Researcher: This site on a LexA family protein from Erysipelotrichales mixes greasy strands with loops rich in acidic and amide side chains. How does a nanobody cover the first while satisfying the second?

The target sequence is: MPTSYKEYFANYAKGDSMIGAGINDGDLLVFEKTNVLDNGSIGAFCVDNEEAVCKRIRKSEQGLIMLLPANEKYDPIIVDVENTCFRIVGKLALVISKR

The starting nanobody is: QVQLQESGGGLVQAGGSLRLSCAASGRTFSTFYMGWFRQAPGKEREFVAAIILSSGKTYDADSVKGRFAISRDNAKNTVYLQMNSLKPEDTAVYYCAASGRKTLSTNSERYSYWGQGTQVTVSS

In silico complex, binder last:
């Protein structure tokens, strides 16, 4: 049988920017390492070599990368990859919350 | 050290058009994107549209999508806001803003330079 290799990493959610997607401050987020995500997916991203953020990715019709919060108090992060380093680091696989 | 001067505001009937201009001067090489905000009486300042100066890519607020178009002329250090199909709810003071940050933002706090505003009034 072929073996499947998937690499994962975990980080704790910081803040409440994704609360509308069921992610609360302090939740443990498990990401599958990947550099490919479907439009509308939640993932981990690095912008301009800064620490990774968790957001929903969307691509505009003009090719801008939009990293969208799930909380109206927060602004989108909008990236033009022609001007700014951008990396997809992982795809959100699991959210572990306290009960 | 970037100065912004808006022009082109005025009174227009609903359904009409206006074009706003924003001329930038000073250390314009330190700005990466420019945008428009608006503020109606009794309301908070609202993002309208922004353009990335190097690529010409734009991002528009949903409330104006399809009706307003931001554009640029880098040779003149000027951005424009073409406003079509104007509605009375578009009545506001329109402000030009510029940012030296590399990520485009809809948050007015991310813009370091501001014009003094131009009034747009849309009558029914």
């Amino acid at each position: 049988m072929p073996t499947s290799y998937k690499e994962y990493f975990a980080n704790y959610a910081k803040g409440d920017s994704m609360i509308g997607a069921g992610i609360n401050d302090g939740d443990l987020l498990v990401f599958e390492k990947t550099n490919v995500l479907d439009n509308g997916s939640i993932g981990a991203f690095c912008v301009d070599n800064e620490e990774a953020v968790c957001k929903r990715i969307r691509k505009s019709e003009q090719g801008l990368i939009m990293l969208l919060p799930a909380n109206e108090k927060y602004d989108p992060i909008i990236v033009d990859v022609e001007n700014t380093c951008f990396r997809i680091v992982g795809k959100l696989a699991l959210v572990i919350s306290k009960r | 050290q970037v100065q912004l001067q808006e022009s082109g505001g005025g009174l227009v009937q609903a359904g009409g058009s206006l074009r706003l201009s924003c001329a930038a001067s000073g250390r314009t090489f330190s700005t990466f994107y420019m945008g428009w905000f608006r503020q109606a009486p009794g309301k908070e300042r609202e993002f309208v549209a922004a353009i990335i100066l190097s690529s010409g890519k734009t991002y528009d607020a949903d409330s104006v999508k399809g009706r307003f178009a931001i554009s640029r002329d880098n040779a003149k250090n000027t951005v424009y806001l073409q406003m079509n199909s104007l509605k009375p709810e578009d009545t506001a003071v329109y402000y030009c803003a510029a940012s030296g940050r590399k990520t485009l933002s809809t948050n007015s706090e991310r813009y370091s330079y501001w014009g003094q505003g131009t009034q747009v009034t849309v009558s029914s």

Numbering runs sequentially along each chain, without an antibody scheme.

Modeller: The nanobody meets the site mainly through its CDR2 and CDR3 loops. Every structure here, and every gain, loss or tie, is computed rather than measured. Each variant is compared with the baseline, the best design so far.

Researcher: In the binder's CDR2, Thr58 hydrogen-bonds to the target's Gln62 through both backbone and side chain. What does threonine 58 to phenylalanine do?

Modeller: It comes out ahead in the prediction and becomes the baseline. The hydrogen bonds give way to a ring lying against Gln62. Covering that side chain may be worth more than polar bonds that water could also supply.

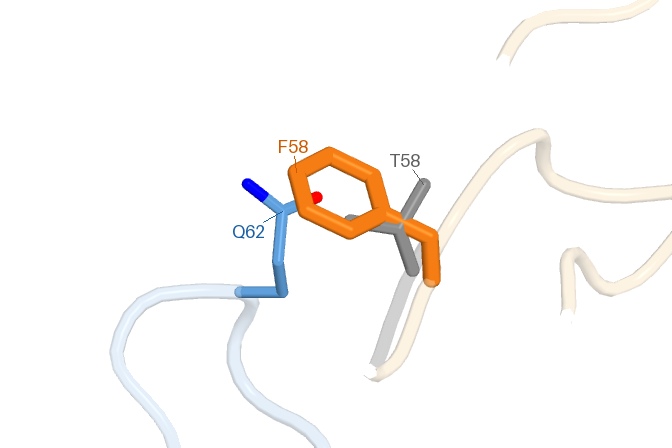
Threonine 58 to phenylalanine beside Gln62, with the old side chain gray, the new one orange and target residues blue. The close-ups each come from a single predicted structure, whose polar contacts are dashed; the text goes by what most predictions agree on, which may be fewer bonds.

Researcher: Suppose phenylalanine 58 to threonine, replacing that ring, joins threonine 103 to isoleucine in CDR3, where Thr103 rests on the target's Ile77.

Modeller: The prediction puts the pair behind. Thr58 recovers its hydrogen bonds, while Ile103 settles against the target's Val47 instead. Losing the ring could account for this, so the isoleucine cannot be judged separately.

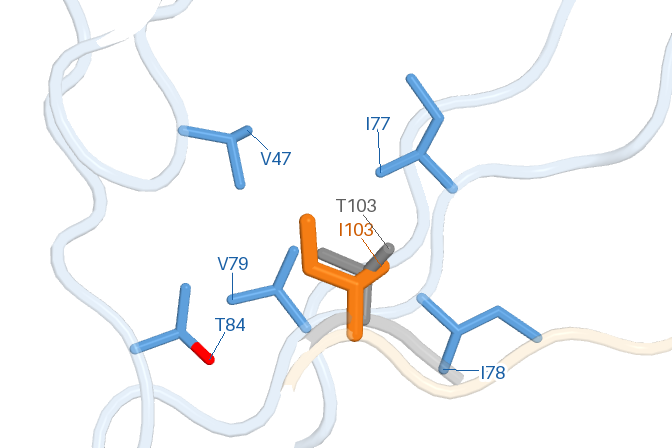
Threonine 103 to isoleucine, with the target's Val47, Ile77, Ile78, Val79 and Thr84.

Researcher: The binder's Tyr59 lies on the target's Met66 and Ile78. What about tyrosine 59 to leucine?

Modeller: That comes out about level, so tyrosine stays. Leucine only grazes Ile78 and leaves Met66, which suggests that the ring's contacts contribute less than their appearance implies.

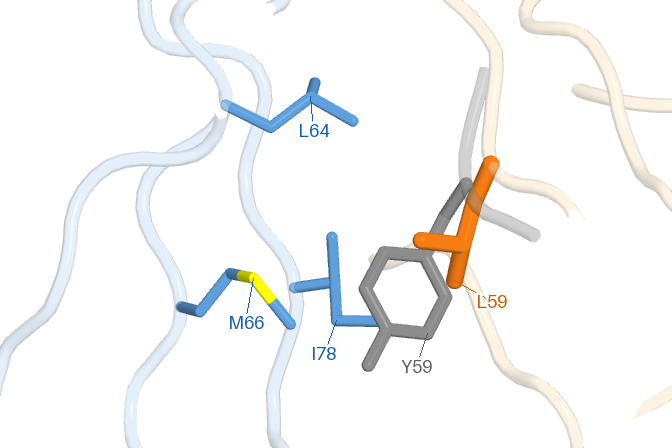
Tyrosine 59 to leucine near the target's Leu64, Met66 and Ile78.

Researcher: In CDR2, Ser54 hydrogen-bonds to the target's Asn83, and Phe58 covers its Gln62. How does serine 54 to glycine fare with phenylalanine 58 to threonine?

Modeller: This variant falls behind. Gly54 has no lasting contact, and Thr58 now only brushes the target's Gln62 and Leu64. Both positions lose their hold, and either could be responsible.

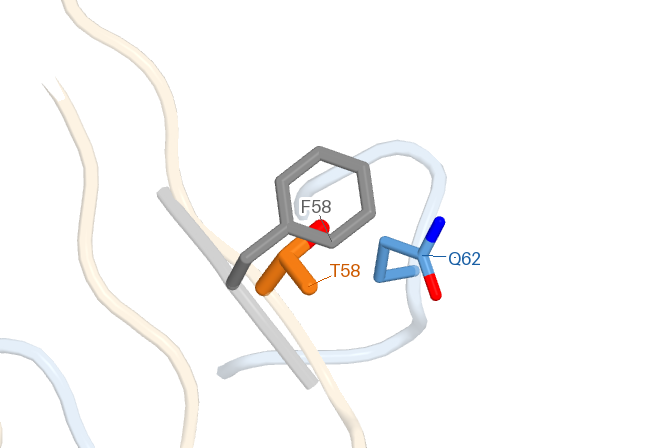
Phenylalanine 58 to threonine next to the target's Gln62.

Researcher: Asn107 in CDR3 sits against the target's Asp75 and hydrogen-bonds to it. And asparagine 107 to glycine?

Modeller: It comes out behind in the prediction. Glycine bonds to Asp75 through its backbone, but the side-chain contact is gone, and the binder's Glu109 now lies near that aspartate. Both the missing amide and repulsion between the acids plausibly count against it.

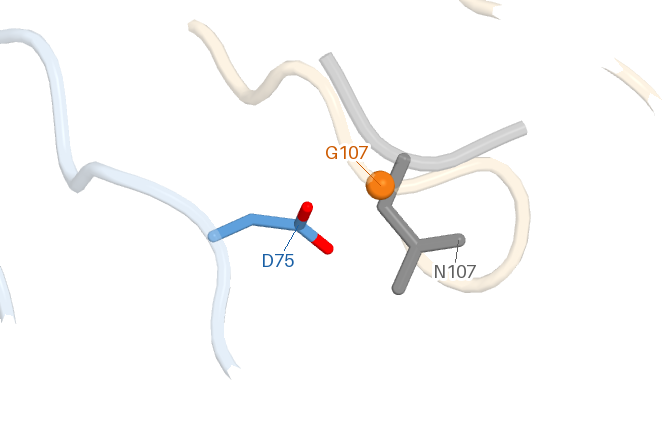
Asparagine 107 to glycine beside the target's Asp75.

Researcher: The binder's Leu104 lies against the target's Ile78, their backbones hydrogen-bonded, and its Thr106 bonds to the target's Asp75. What follows from leucine 104 to isoleucine plus threonine 106 to alanine?

Modeller: Together they trail the baseline. Ile104 keeps both interactions, and the binder's Phe58 gains a backbone bond to the target's Gln62, but Ala106 hardly reaches Asp75. That lost contact may be the cost, though isoleucine's branching near the backbone could also matter.

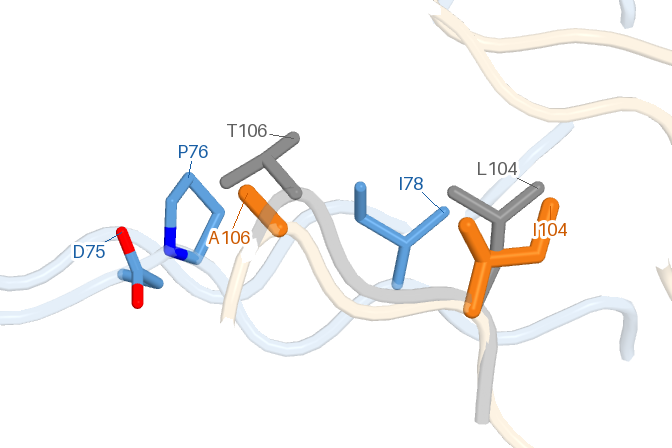
Leucine 104 to isoleucine and threonine 106 to alanine, with the target's Asp75, Pro76 and Ile78.

Researcher: Back in CDR2, Ser54 and Ser55 hydrogen-bond to the target's Asn83 and Asp80, respectively. Consider serine 54 to tyrosine with serine 55 to histidine.

Modeller: That comes out far behind, with no reliable placement of the nanobody. Two rings may crowd a turn where small hydroxyls fit, but there are no trustworthy contacts to confirm it.

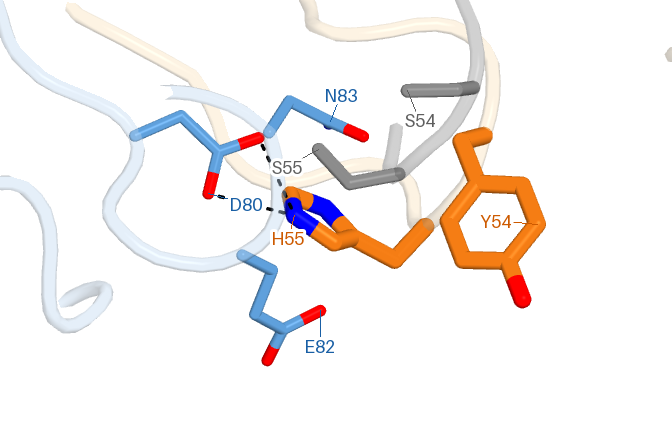
Serine 54 to tyrosine and serine 55 to histidine near the target's Asp80, Glu82 and Asn83.

Researcher: The binder's Lys57 lies along the target's Leu64 and forms salt bridges with its Asp80 and Glu82. Lys102, in CDR3, bonds through its backbone to the target's Thr84. What about lysine 57 to phenylalanine and lysine 102 to tyrosine?

Modeller: The prediction leaves them far behind, and the binding arrangement is uncertain. Removing two positive charges beside an acidic surface is a likely cause, though their shares cannot be separated.

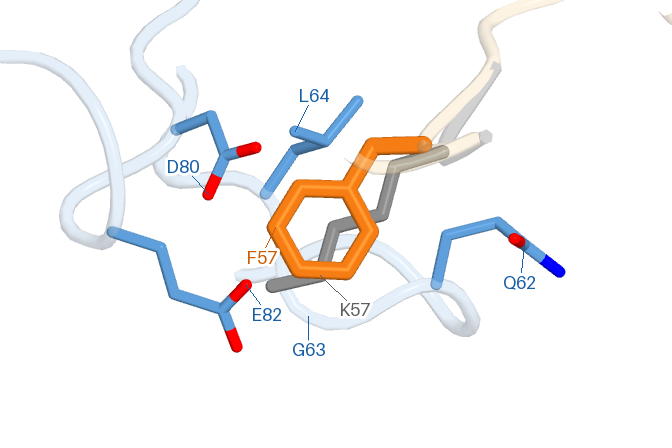
Lysine 57 to phenylalanine, laid onto the earlier design's pose, with the target's Gln62, Gly63, Leu64, Asp80 and Glu82.

Researcher: Neither Tyr33 in CDR1 nor Ser99 in CDR3 touches the target consistently. How do tyrosine 33 to phenylalanine and serine 99 to leucine do?

Modeller: They land far behind, without a dependable docked structure. Target contacts do not explain this. One or both original residues may support the shape of the binding loops.

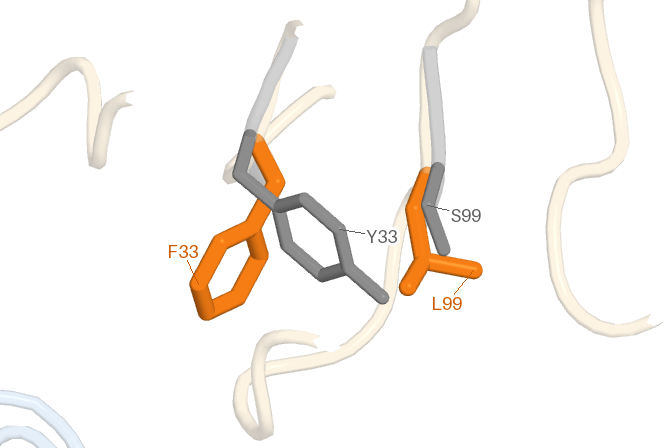
Tyrosine 33 to phenylalanine and serine 99 to leucine, with no target residue close enough to draw.

Researcher: Phe32 in CDR1 rests on the target's Asn83, and Ile52 in CDR2 on its Asp80. What happens with phenylalanine 32 to serine and isoleucine 52 to valine?

Modeller: This pair comes out ahead in the prediction, and both join Phe58 in the baseline. Ser32 scarcely meets Asn83, while Val52 still sits on Asp80. The contacts show no obvious gain. Less bulk might let the loops settle against this polar patch, but neither substitution can take the credit alone.

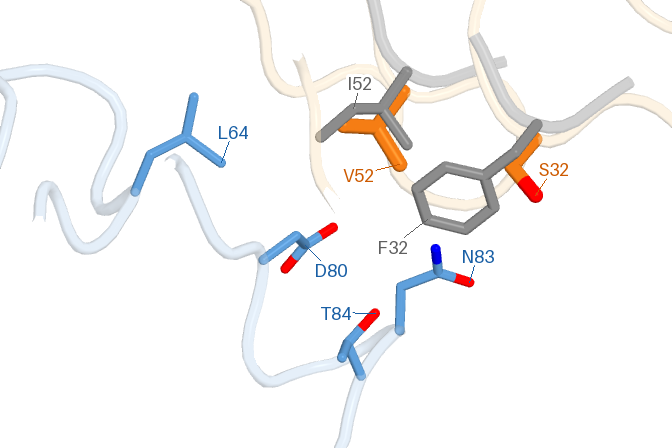
Phenylalanine 32 to serine and isoleucine 52 to valine, with the target's Leu64, Asp80, Asn83 and Thr84.

Researcher: The binder's Asn107 still touches and hydrogen-bonds to the target's Asp75. What does asparagine 107 to aspartate give?

Modeller: A variant that finishes behind. The shape is nearly identical, but an amide that can donate a hydrogen bond becomes a negative charge facing another. Repulsion is the natural reading.

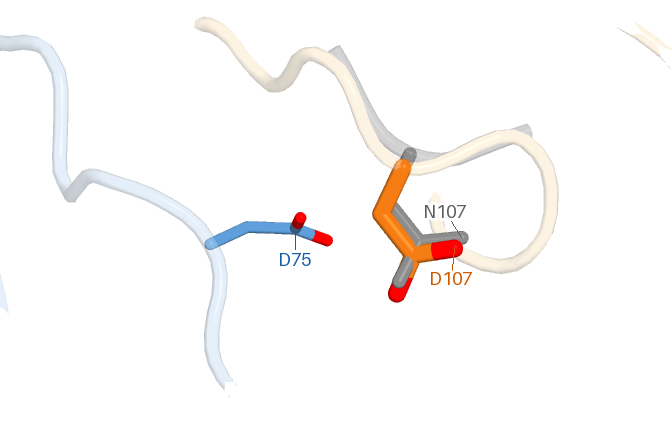
Asparagine 107 to aspartate opposite the target's Asp75.

Researcher: And lysine 57 to threonine, replacing the binder side chain that lies on the target's Leu64 and pairs with its Asp80 and Glu82?

Modeller: It drops far behind, and no convincing pose emerges. Threonine has neither the reach nor the charge of lysine. Since this substitution stands alone, it supports the idea that losing Lys57 also hurt the phenylalanine variant.

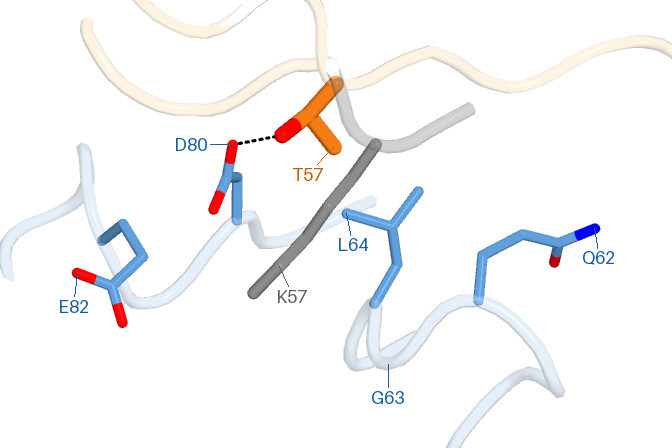
Lysine 57 to threonine among the target's Gln62, Gly63, Leu64, Asp80 and Glu82.

Researcher: The binder's Ser55 hydrogen-bonds to the target's Asp80. How about serine 55 to arginine?

Modeller: The prediction places it far behind. Arginine lies against the target's Glu82 and forms a salt bridge, but the bond to Asp80 disappears, as does the contact of the binder's Val52 with that residue. A long side chain seems to disturb the close fit around Asp80, as histidine may have done, and the new charge pair does not compensate.

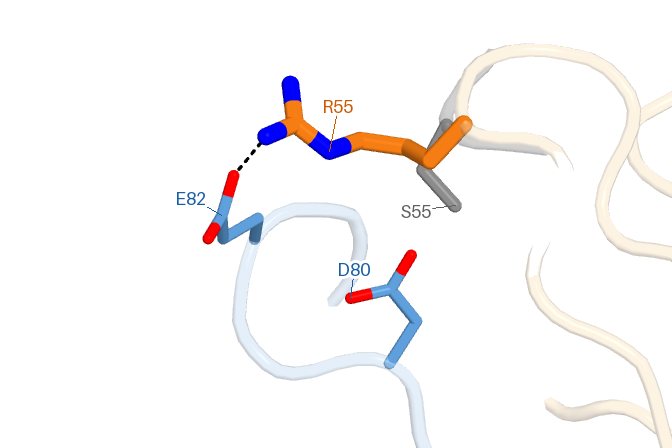
Serine 55 to arginine near the target's Asp80 and Glu82.

Researcher: The binder's Ser54 bonds to the target's Asn83, while Thr106 now only skims the target's Asp75, Pro76 and Ile78. What about serine 54 to arginine with threonine 106 to valine?

Modeller: They come out ahead, and the baseline takes both. Arg54 makes only glancing contact with the target's Glu82 and Asn83, while Val106 sits against Asp75. Closer packing by valine or added positive charge near the acidic loop could explain it. Either way, the Ser54 hydrogen bond appears dispensable.

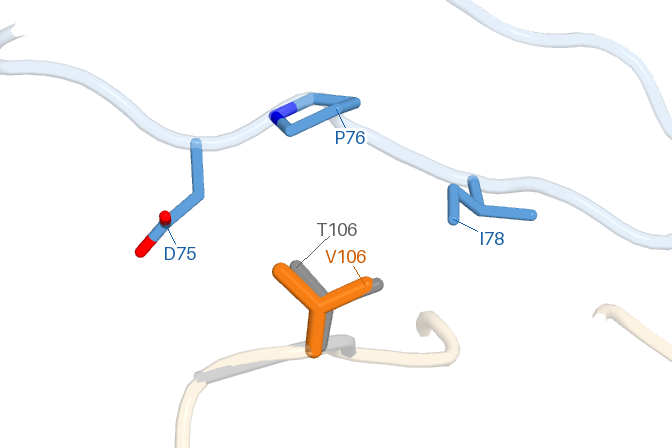
Threonine 106 to valine beside the target's Asp75, Pro76 and Ile78.

Researcher: In CDR3, Leu104 has its backbone pairing and side-chain contact with the target's Ile78, and Asn107 bonds to the target's Asp75. Take leucine 104 to phenylalanine with asparagine 107 to methionine.

Modeller: That variant ends up far behind, its position on the target unresolved. The ring may disrupt the backbone pairing, and methionine cannot replace the amide's hydrogen bond. Either might be enough.

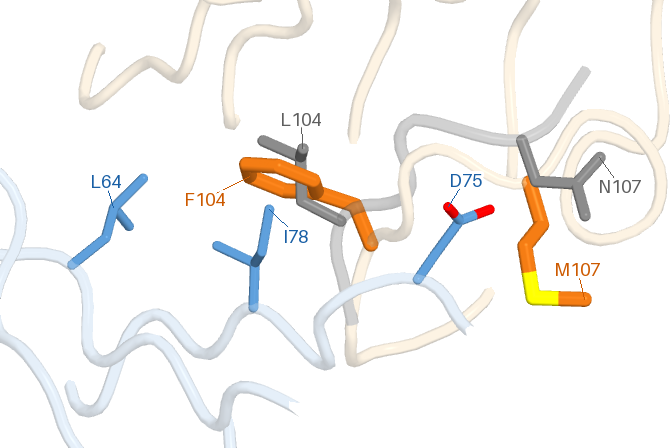
Leucine 104 to phenylalanine and asparagine 107 to methionine, with the target's Leu64, Asp75 and Ile78.

Researcher: The binder's Thr103 rests on the target's Ile77, with Asn107 bonded to Asp75 as before. What do threonine 103 to serine and asparagine 107 to isoleucine do?

Modeller: They come out far behind in the prediction. Ser103 leaves Ile77 and only brushes the target's Ile78, Val79 and Thr84. Ile107 touches Asp75 without bonding to it, and the binder's Lys102 gains contact with Thr84. The lost methyl group and the lost amide probably outweigh that gain, in unknown proportions.

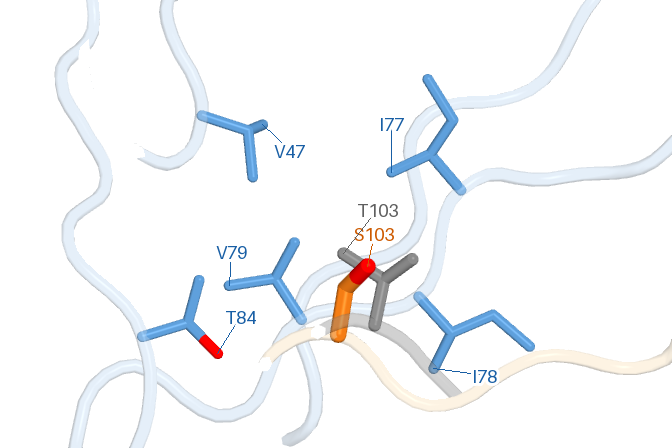
Threonine 103 to serine, with the target's Val47, Ile77, Ile78, Val79 and Thr84.

Researcher: Which design is best overall, and what does this target want?

Modeller: The best carries Ser32, Val52, Arg54, Phe58 and Val106. It comes out far ahead of the start in the prediction, with moderate confidence in its interface.

Its sequence is: QVQLQESGGGLVQAGGSLRLSCAASGRTFSTSYMGWFRQAPGKEREFVAAIVLRSGKFYDADSVKGRFAISRDNAKNTVYLQMNSLKPEDTAVYYCAASGRKTLSVNSERYSYWGQGTQVTVSS

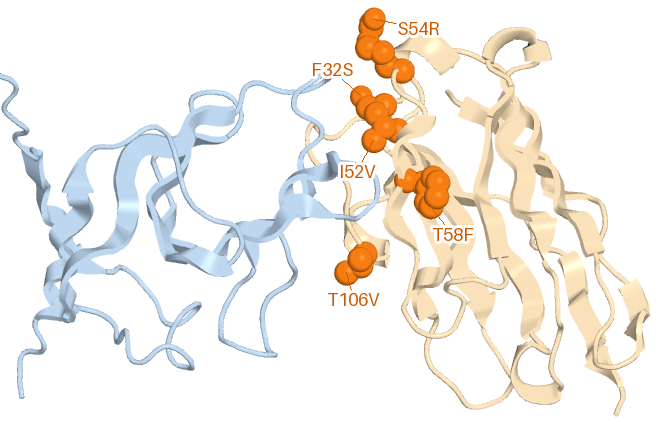
The whole final complex, with the target pale blue, the binder pale orange and side chains that differ from the start as orange spheres.

Modeller: In CDR2, the predictions favor a long, positive Lys57 reaching the target's Asp80 and Glu82, a small Ser55 bonding to Asp80, and an aromatic Phe58 over the target's Gln62. Binder position 59 tolerates leucine as well as tyrosine.

In CDR3, they favor an amide at 107 to donate a hydrogen bond to the target's Asp75. The best design also keeps Thr103 on the target's Ile77 and Leu104 paired with its Ile78, although those positions change only alongside others. Likewise, Ser32 with Val52, and Arg54 with Val106, are supported only as pairs.

The predictions argue against an acid facing Asp75, bulk at binder position 55, removing Lys57, and assuming that residues away from the interface, such as the binder's Tyr33 and Ser99, are free to change.